Interviewer: What is the target?

Designer: It is a putative PIN-family toxin from a toxin-antitoxin system of Kroppenstedtia eburnea. The binder is a nanobody.

Interviewer: Here are the sequences, each numbered consecutively from its first residue.

Target: MSENQFRVLVDTSALISAMLFRGESRKFLETILEKHRLVLSTFIISETSRVVAKKFPDQLGFWDRQLSQMSFELVYTPEDFSQLDLPQIRDENDLPILASAVISQPDLIVTGDKDFKSPEIQEYFAIYTPGEFLRFFESEE

Starting nanobody: QVQLVESGGGLVQAEGSLRLSCLVSGDVSPTAIYGWYRQAPGKQREFVARILSIYSIKYADSVRGRFTISKDNSKKTLYLQMGSLQPEDTAVYYCRLEDDGDYWGQGTQVTVSS

Where is the site?

Designer: The binder's CDR2 lies along target Glu123 to Ala126, near Phe6 and Asp107. CDR1 meets target Gln122, Tyr128 and Phe137, and CDR3 reaches Arg135. All structures and outcomes here are computed predictions, untested by experiment.

Interviewer: What happens to the binder with arginine in place of Ser53, proline in place of Tyr55, valine in place of Arg96 and leucine in place of Asp99?

Designer: The modelled interaction gets weaker, with no reliable pose. Ser53 originally hydrogen-bonds to the backbone of target Tyr124 and touches Phe125, while Tyr55 rests against both and Gln105. The other two barely engage, so I suspect the CDR2 changes.

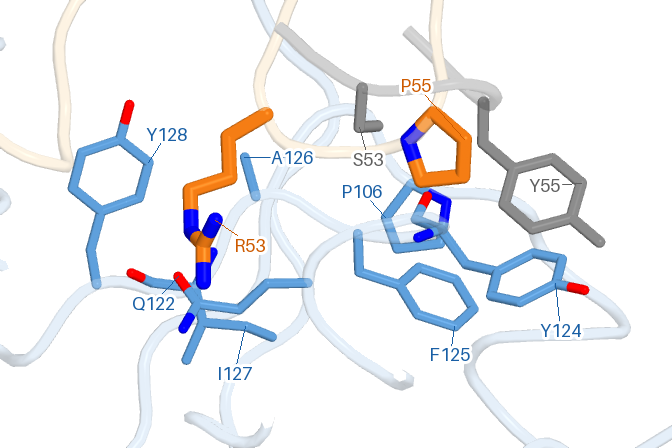
Arginine 53 and proline 55 overlaid on the earlier pose near target Tyr124 and Phe125, with old side chains gray, new ones orange and target residues blue. Here and below, any dashes link polar atoms that lie close in one sampled model; the description keeps to bonds found in a majority of the models.

Interviewer: And methionine in place of Ser53, alone?

Designer: It comes out behind the start in the prediction and cannot be placed confidently. Methionine is probably too long for serine's spot beside target Phe125.

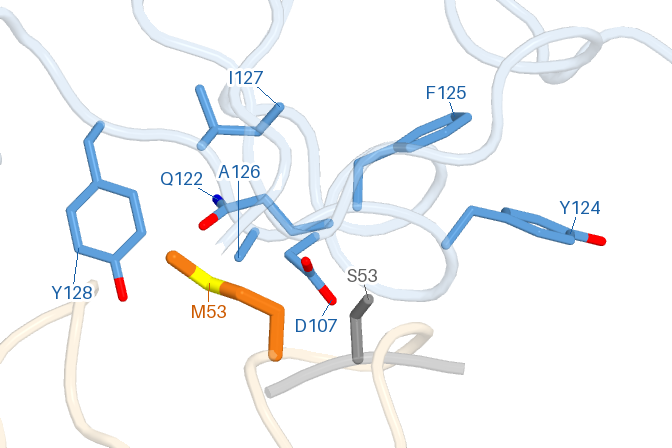
Methionine 53 overlaid on the earlier pose near target Tyr124 and Phe125.

Interviewer: What about lysine in place of Arg50, Ser53 and Tyr55, with aspartate in place of Glu98?

Designer: This variant is expected to be a weaker binder, its pose uncertain. The lysines replace residues touching target Phe6, Tyr124 and Phe125, and clustered charges may suit that aromatic surface poorly.

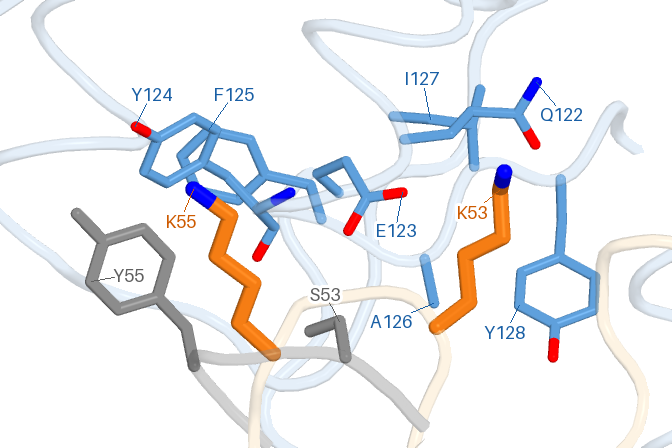
Lysines 53 and 55 overlaid on the earlier pose near target Glu123 to Tyr128.

Interviewer: Serine in place of Tyr55?

Designer: The modelled interaction gets weaker, and no clear pose emerges. Serine presumably cannot cover target Tyr124 and Phe125 as the broad ring does.

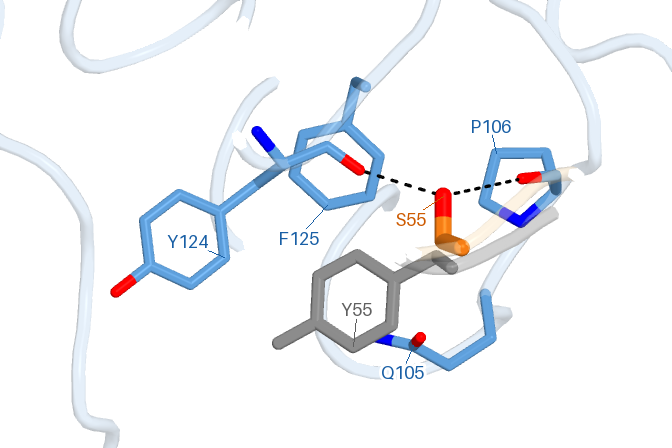
Serine 55 with target Gln105, Tyr124 and Phe125.

Interviewer: Alanine in place of Ser29?

Designer: It comes out level in the prediction, so the start stays. Neither residue steadily touches the target, though binder Ile54 loses its packing against target Glu123.

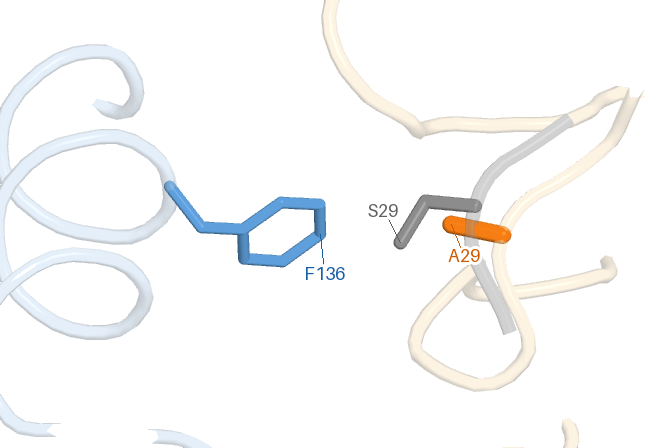
Alanine 29 with target Phe136.

Interviewer: Leucine in place of Tyr55, with serine in place of Glu98?

Designer: A weaker binder is expected, without a dependable pose. Glu98 has no steady contact to lose, so the missing ring against target Tyr124 and Phe125 is the likelier cause.

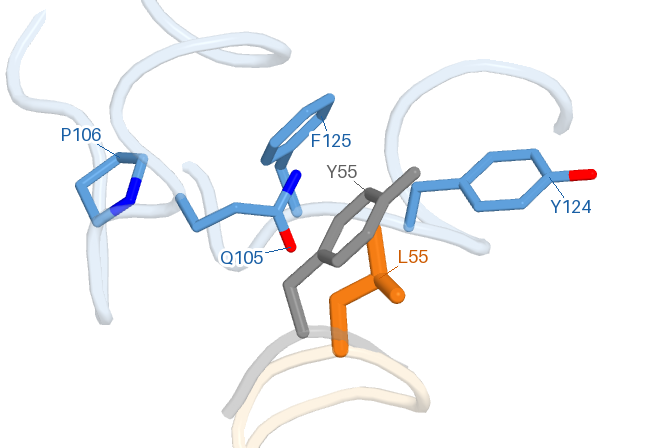
Leucine 55 with target Gln105, Tyr124 and Phe125.

Interviewer: Glycine in place of Glu98?

Designer: The modelled interaction gets stronger, making this the best design so far. The contacts don't explain it: neither residue holds the target, and binder Ile54 loses its packing against target Glu123. Shedding negative charge near an acidic target might help.

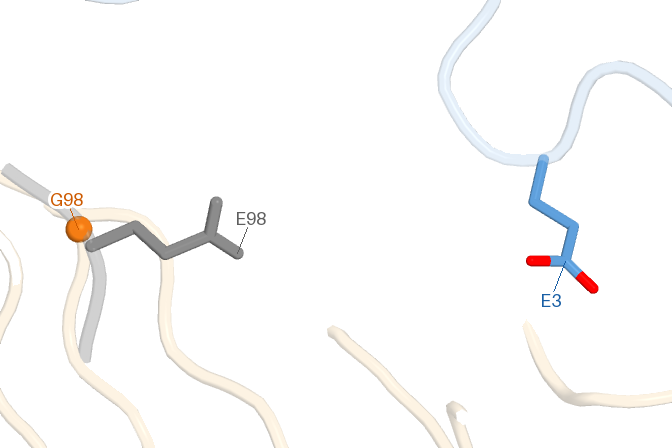
Glycine 98 with target Glu3.

Interviewer: On that background, serine in place of Leu52 and tyrosine in place of Arg96?

Designer: The variant comes out far behind in the prediction, with no trustworthy pose. Leu52 sits against target Phe6, Leu108 and Ala126, a greasy patch that serine would fill poorly. Arg96 makes no steady contact, but its replacement could contribute.

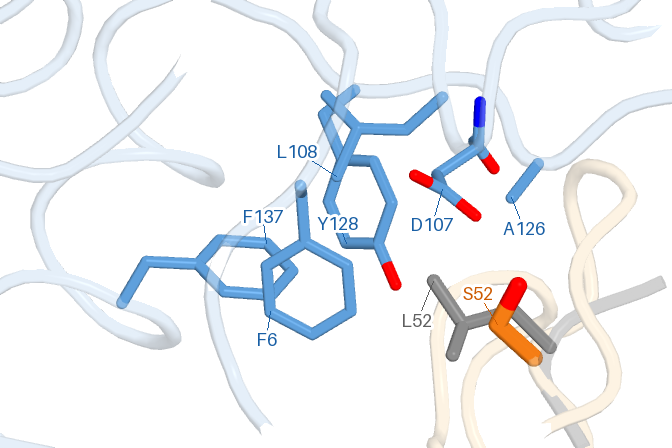
Serine 52 overlaid on the earlier pose near target Phe6, Leu108 and Ala126.

Interviewer: Glutamate in place of Tyr55?

Designer: It is expected to be a much weaker binder, and its placement is unclear. Like serine, glutamate lacks the ring that covers target Tyr124 and Phe125, and it probably pays extra for bringing charge there.

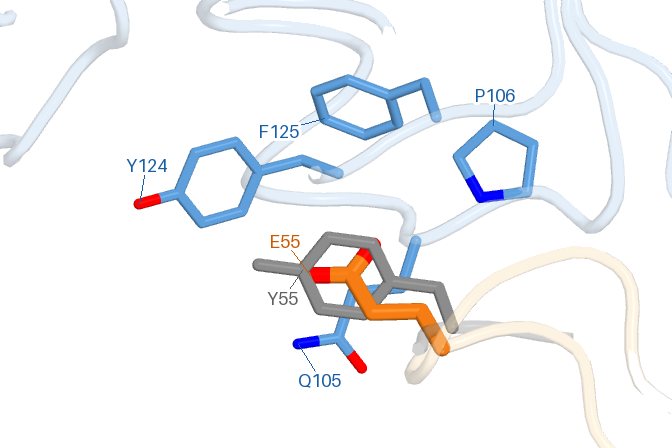
Glutamate 55 overlaid on the earlier pose near target Tyr124 and Phe125.

Interviewer: Proline in place of Ile33, isoleucine in place of Leu52, and glutamate in place of both Gly98 and Asp100?

Designer: The modelled interaction gets weaker and the pose becomes unreliable. This undoes the helpful glycine and alters residues touching target Phe137, the Phe6 patch and Arg135, so the causes cannot be separated.

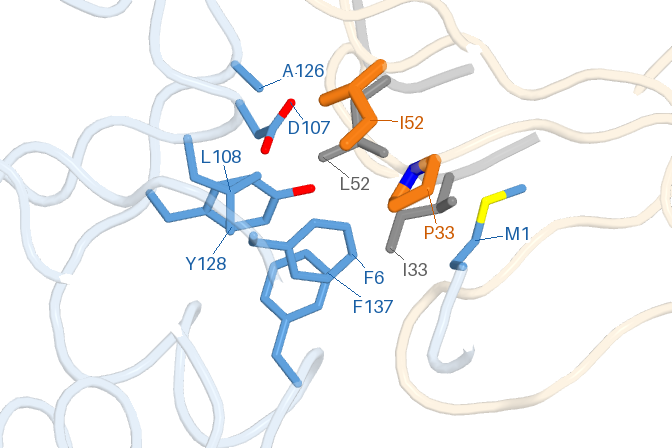
Isoleucine 52 and proline 33 with target Phe6, Leu108 and Phe137.

Interviewer: Alanine in place of Ser53, with arginine in place of Lys58?

Designer: This comes out far ahead in the prediction and becomes the best design so far. Alanine gives up serine's hydrogen bond but nestles against target Tyr124, Phe125 and Ala126. Where lysine only grazes target Glu3, arginine touches Met1 and forms a salt bridge with Asp107.

Binder Ile54 gains a backbone hydrogen bond with target Glu123, although the Ser56 hydrogen bond to target Asp107 and the Asp100 salt bridge to target Arg135 disappear. CDR2 may seat more snugly, but neither mutation can take sole credit.

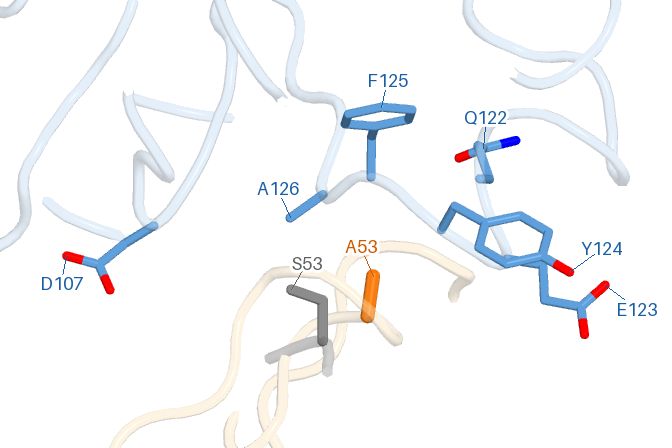
Alanine 53 with target Tyr124, Phe125 and Ala126.

Interviewer: Next, threonine in place of Val28, leucine in place of Thr31, glycine in place of Ala32 and leucine in place of Gly98?

Designer: A stronger binder is expected, and all four carry forward into the best design so far. Leu31 keeps threonine's backbone hydrogen bond to target Tyr128 and its contacts with that ring and Phe136, while also reaching Glu132. Gly32 and Leu98 brush target Phe136, and Thr28 makes no steady contact. Better coverage around Phe136 may explain the combined gain.

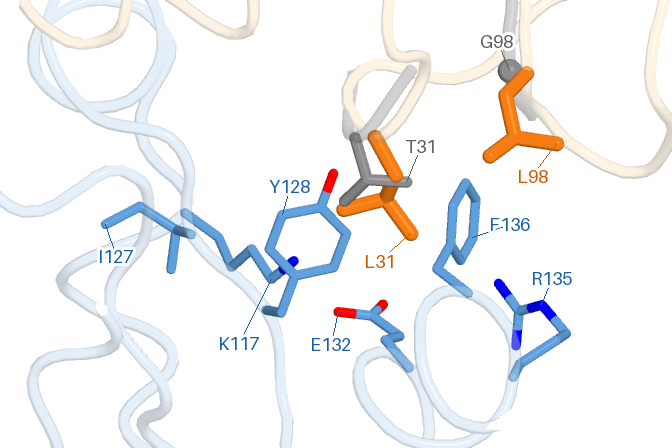
Leucines 31 and 98 with target Tyr128, Glu132 and Phe136.

Interviewer: Proline in place of Ser29?

Designer: The modelled interaction gets weaker. Serine's light touch on target Phe136 goes, although binder Asp100 regains its salt bridge with target Arg135. Alanine was tolerated here earlier, so proline's rigid backbone may be the problem.

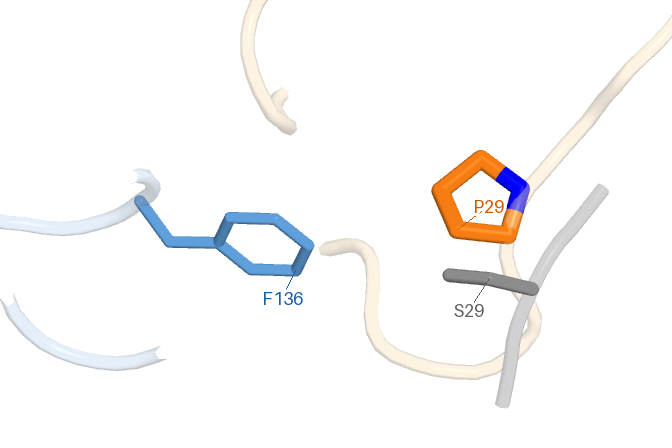
Proline 29 with target Phe136.

Interviewer: Methionine in place of Leu31, with tyrosine in place of Ala53?

Designer: It comes out far behind in the prediction, lacking a convincing pose. Tyrosine probably overfills alanine's space against target Tyr124 and Phe125, though methionine could also disturb the contact with Tyr128.

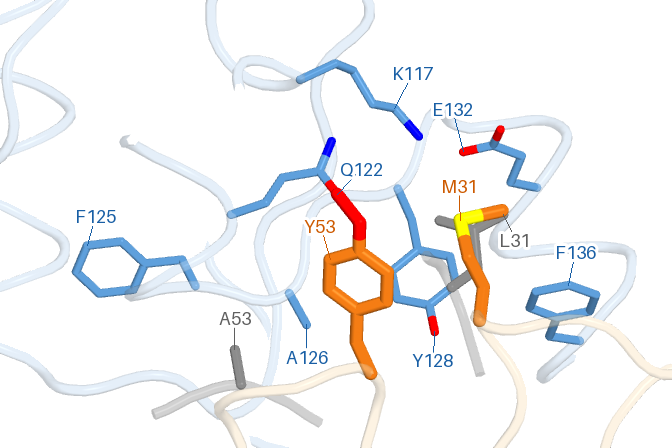
Methionine 31 and tyrosine 53 with target Phe125, Tyr128 and Phe136.

Interviewer: Isoleucine in place of Leu52, glycine in place of Ala53, valine in place of Ile54 and lysine in place of Arg58?

Designer: The modelled interaction gets much weaker, with no settled pose. The first three reshape the stretch lining target Glu123 to Ala126, and glycine removes alanine's methyl group. Arg58, which here hydrogen-bonds to the backbone of target Ser2 and Gln5, goes too. Any of these could matter.

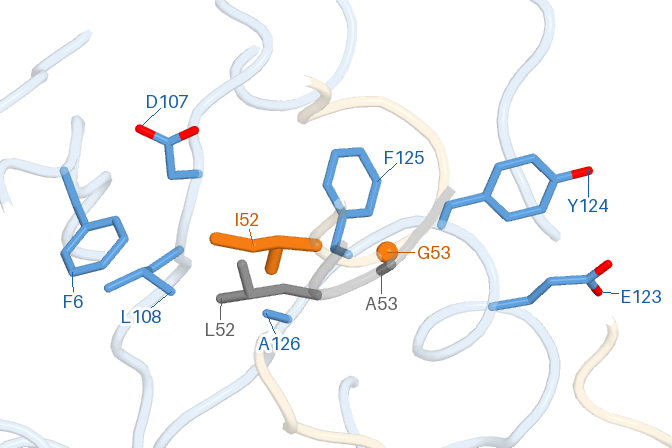
Isoleucine 52 and glycine 53 with target Tyr124, Phe125 and Ala126.

Interviewer: Glutamine in place of Ala53?

Designer: It is expected to be a much weaker binder. Yet glutamine still touches target Tyr124 and Phe125 and adds Ala126, while binder Ile33 reaches target Phe6. The contacts don't account for the loss, but as with methionine, I infer crowding.

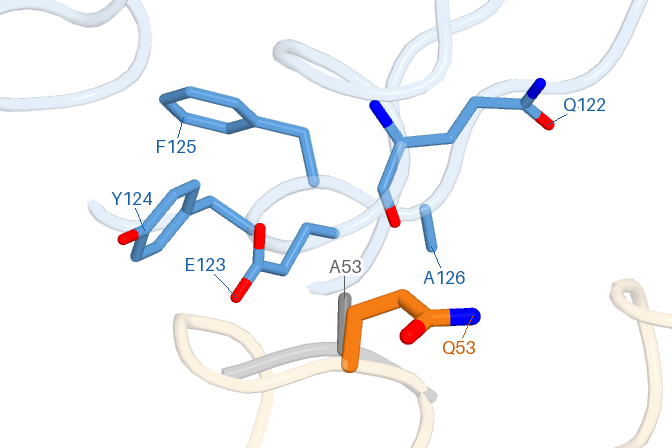
Glutamine 53 with target Tyr124, Phe125 and Ala126.

Interviewer: Glutamine in place of Pro30, isoleucine in place of Gly32, and tyrosine in place of both Leu52 and Arg58?

Designer: The variant comes out far behind in the prediction, and its pose is doubtful. Added bulk near target Phe136 and Ala126 may not fit, and tyrosine is unlikely to reproduce arginine's hydrogen bonds to the target's N-terminal backbone.

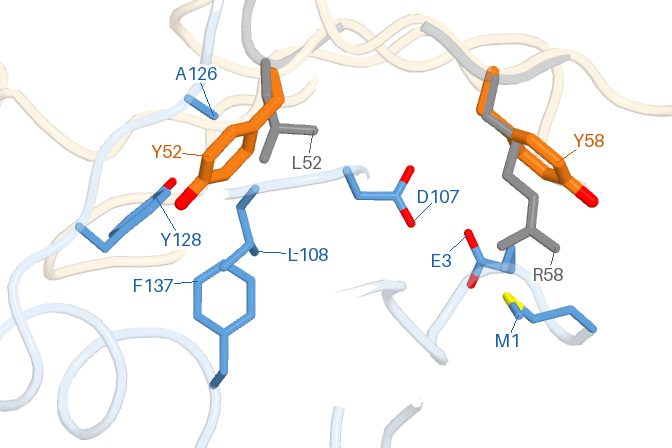
Tyrosines 52 and 58 overlaid on the earlier pose near target Met1, Asp107 and Ala126.

Interviewer: Isoleucine in place of Leu31, leucine in place of Tyr55, lysine in place of Arg58 and glutamine in place of Leu98?

Designer: The modelled interaction gets weaker. Ile31 and Leu55 keep their predecessors' contacts, but Lys58 holds only target Ser2, losing Met1 and Gln5, and Gln98 leaves Phe136. Those losses, or leucine's smaller surface at 55, may outweigh gains such as binder Asp100 pairing with target Arg135.

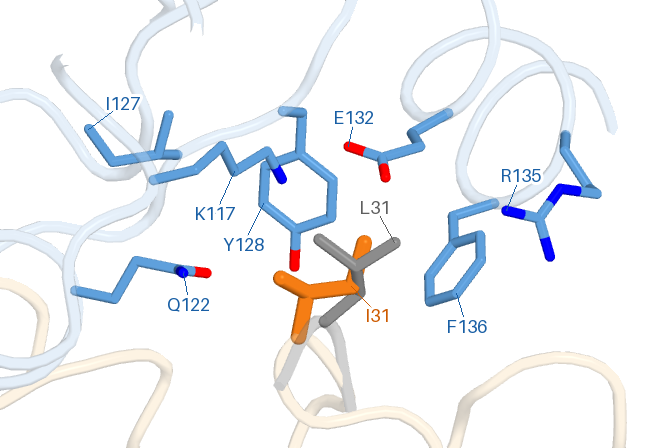
Isoleucine 31 with target Tyr128, Glu132 and Phe136.

Interviewer: Which design is best overall?

Designer: The one carrying Thr28, Leu31, Gly32, Ala53, Arg58 and Leu98. It comes out far ahead of the start in the prediction, with a confidently modelled interface.

Final nanobody: QVQLVESGGGLVQAEGSLRLSCLVSGDTSPLGIYGWYRQAPGKQREFVARILAIYSIRYADSVRGRFTISKDNSKKTLYLQMGSLQPEDTAVYYCRLLDDGDYWGQGTQVTVSS

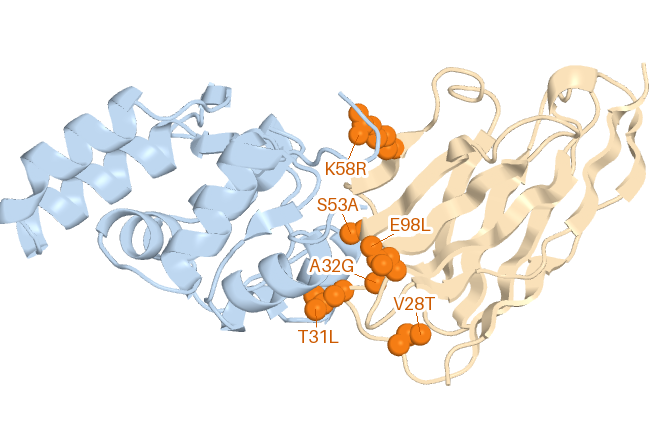
The final complex, with the target pale blue, the binder pale orange and side chains that differ from the start as orange spheres.

Interviewer: So what does this target want from a binder?

Designer: The predictions favor a close-fitting CDR2, with binder Ile54 and Tyr55 making backbone hydrogen bonds to target Glu123 and Tyr124. They favor leucine at 52 against target Ala126, a small side chain like alanine at 53, and tyrosine at 55 over target Tyr124 and Phe125. Arginine at 58 suits the target's N-terminus, while binder Arg50 and Ser56 engage target Asp107. In CDR1, hydrophobic Leu31 and Ile33 cover target Tyr128, Phe136 and Phe137. Several of these preferences rest on combined mutations.

The predictions disfavor long or bulky residues at 53, losing the ring at 55, proline at 29 and glutamate at 98. Extra contacts alone do not ensure a stronger predicted binder.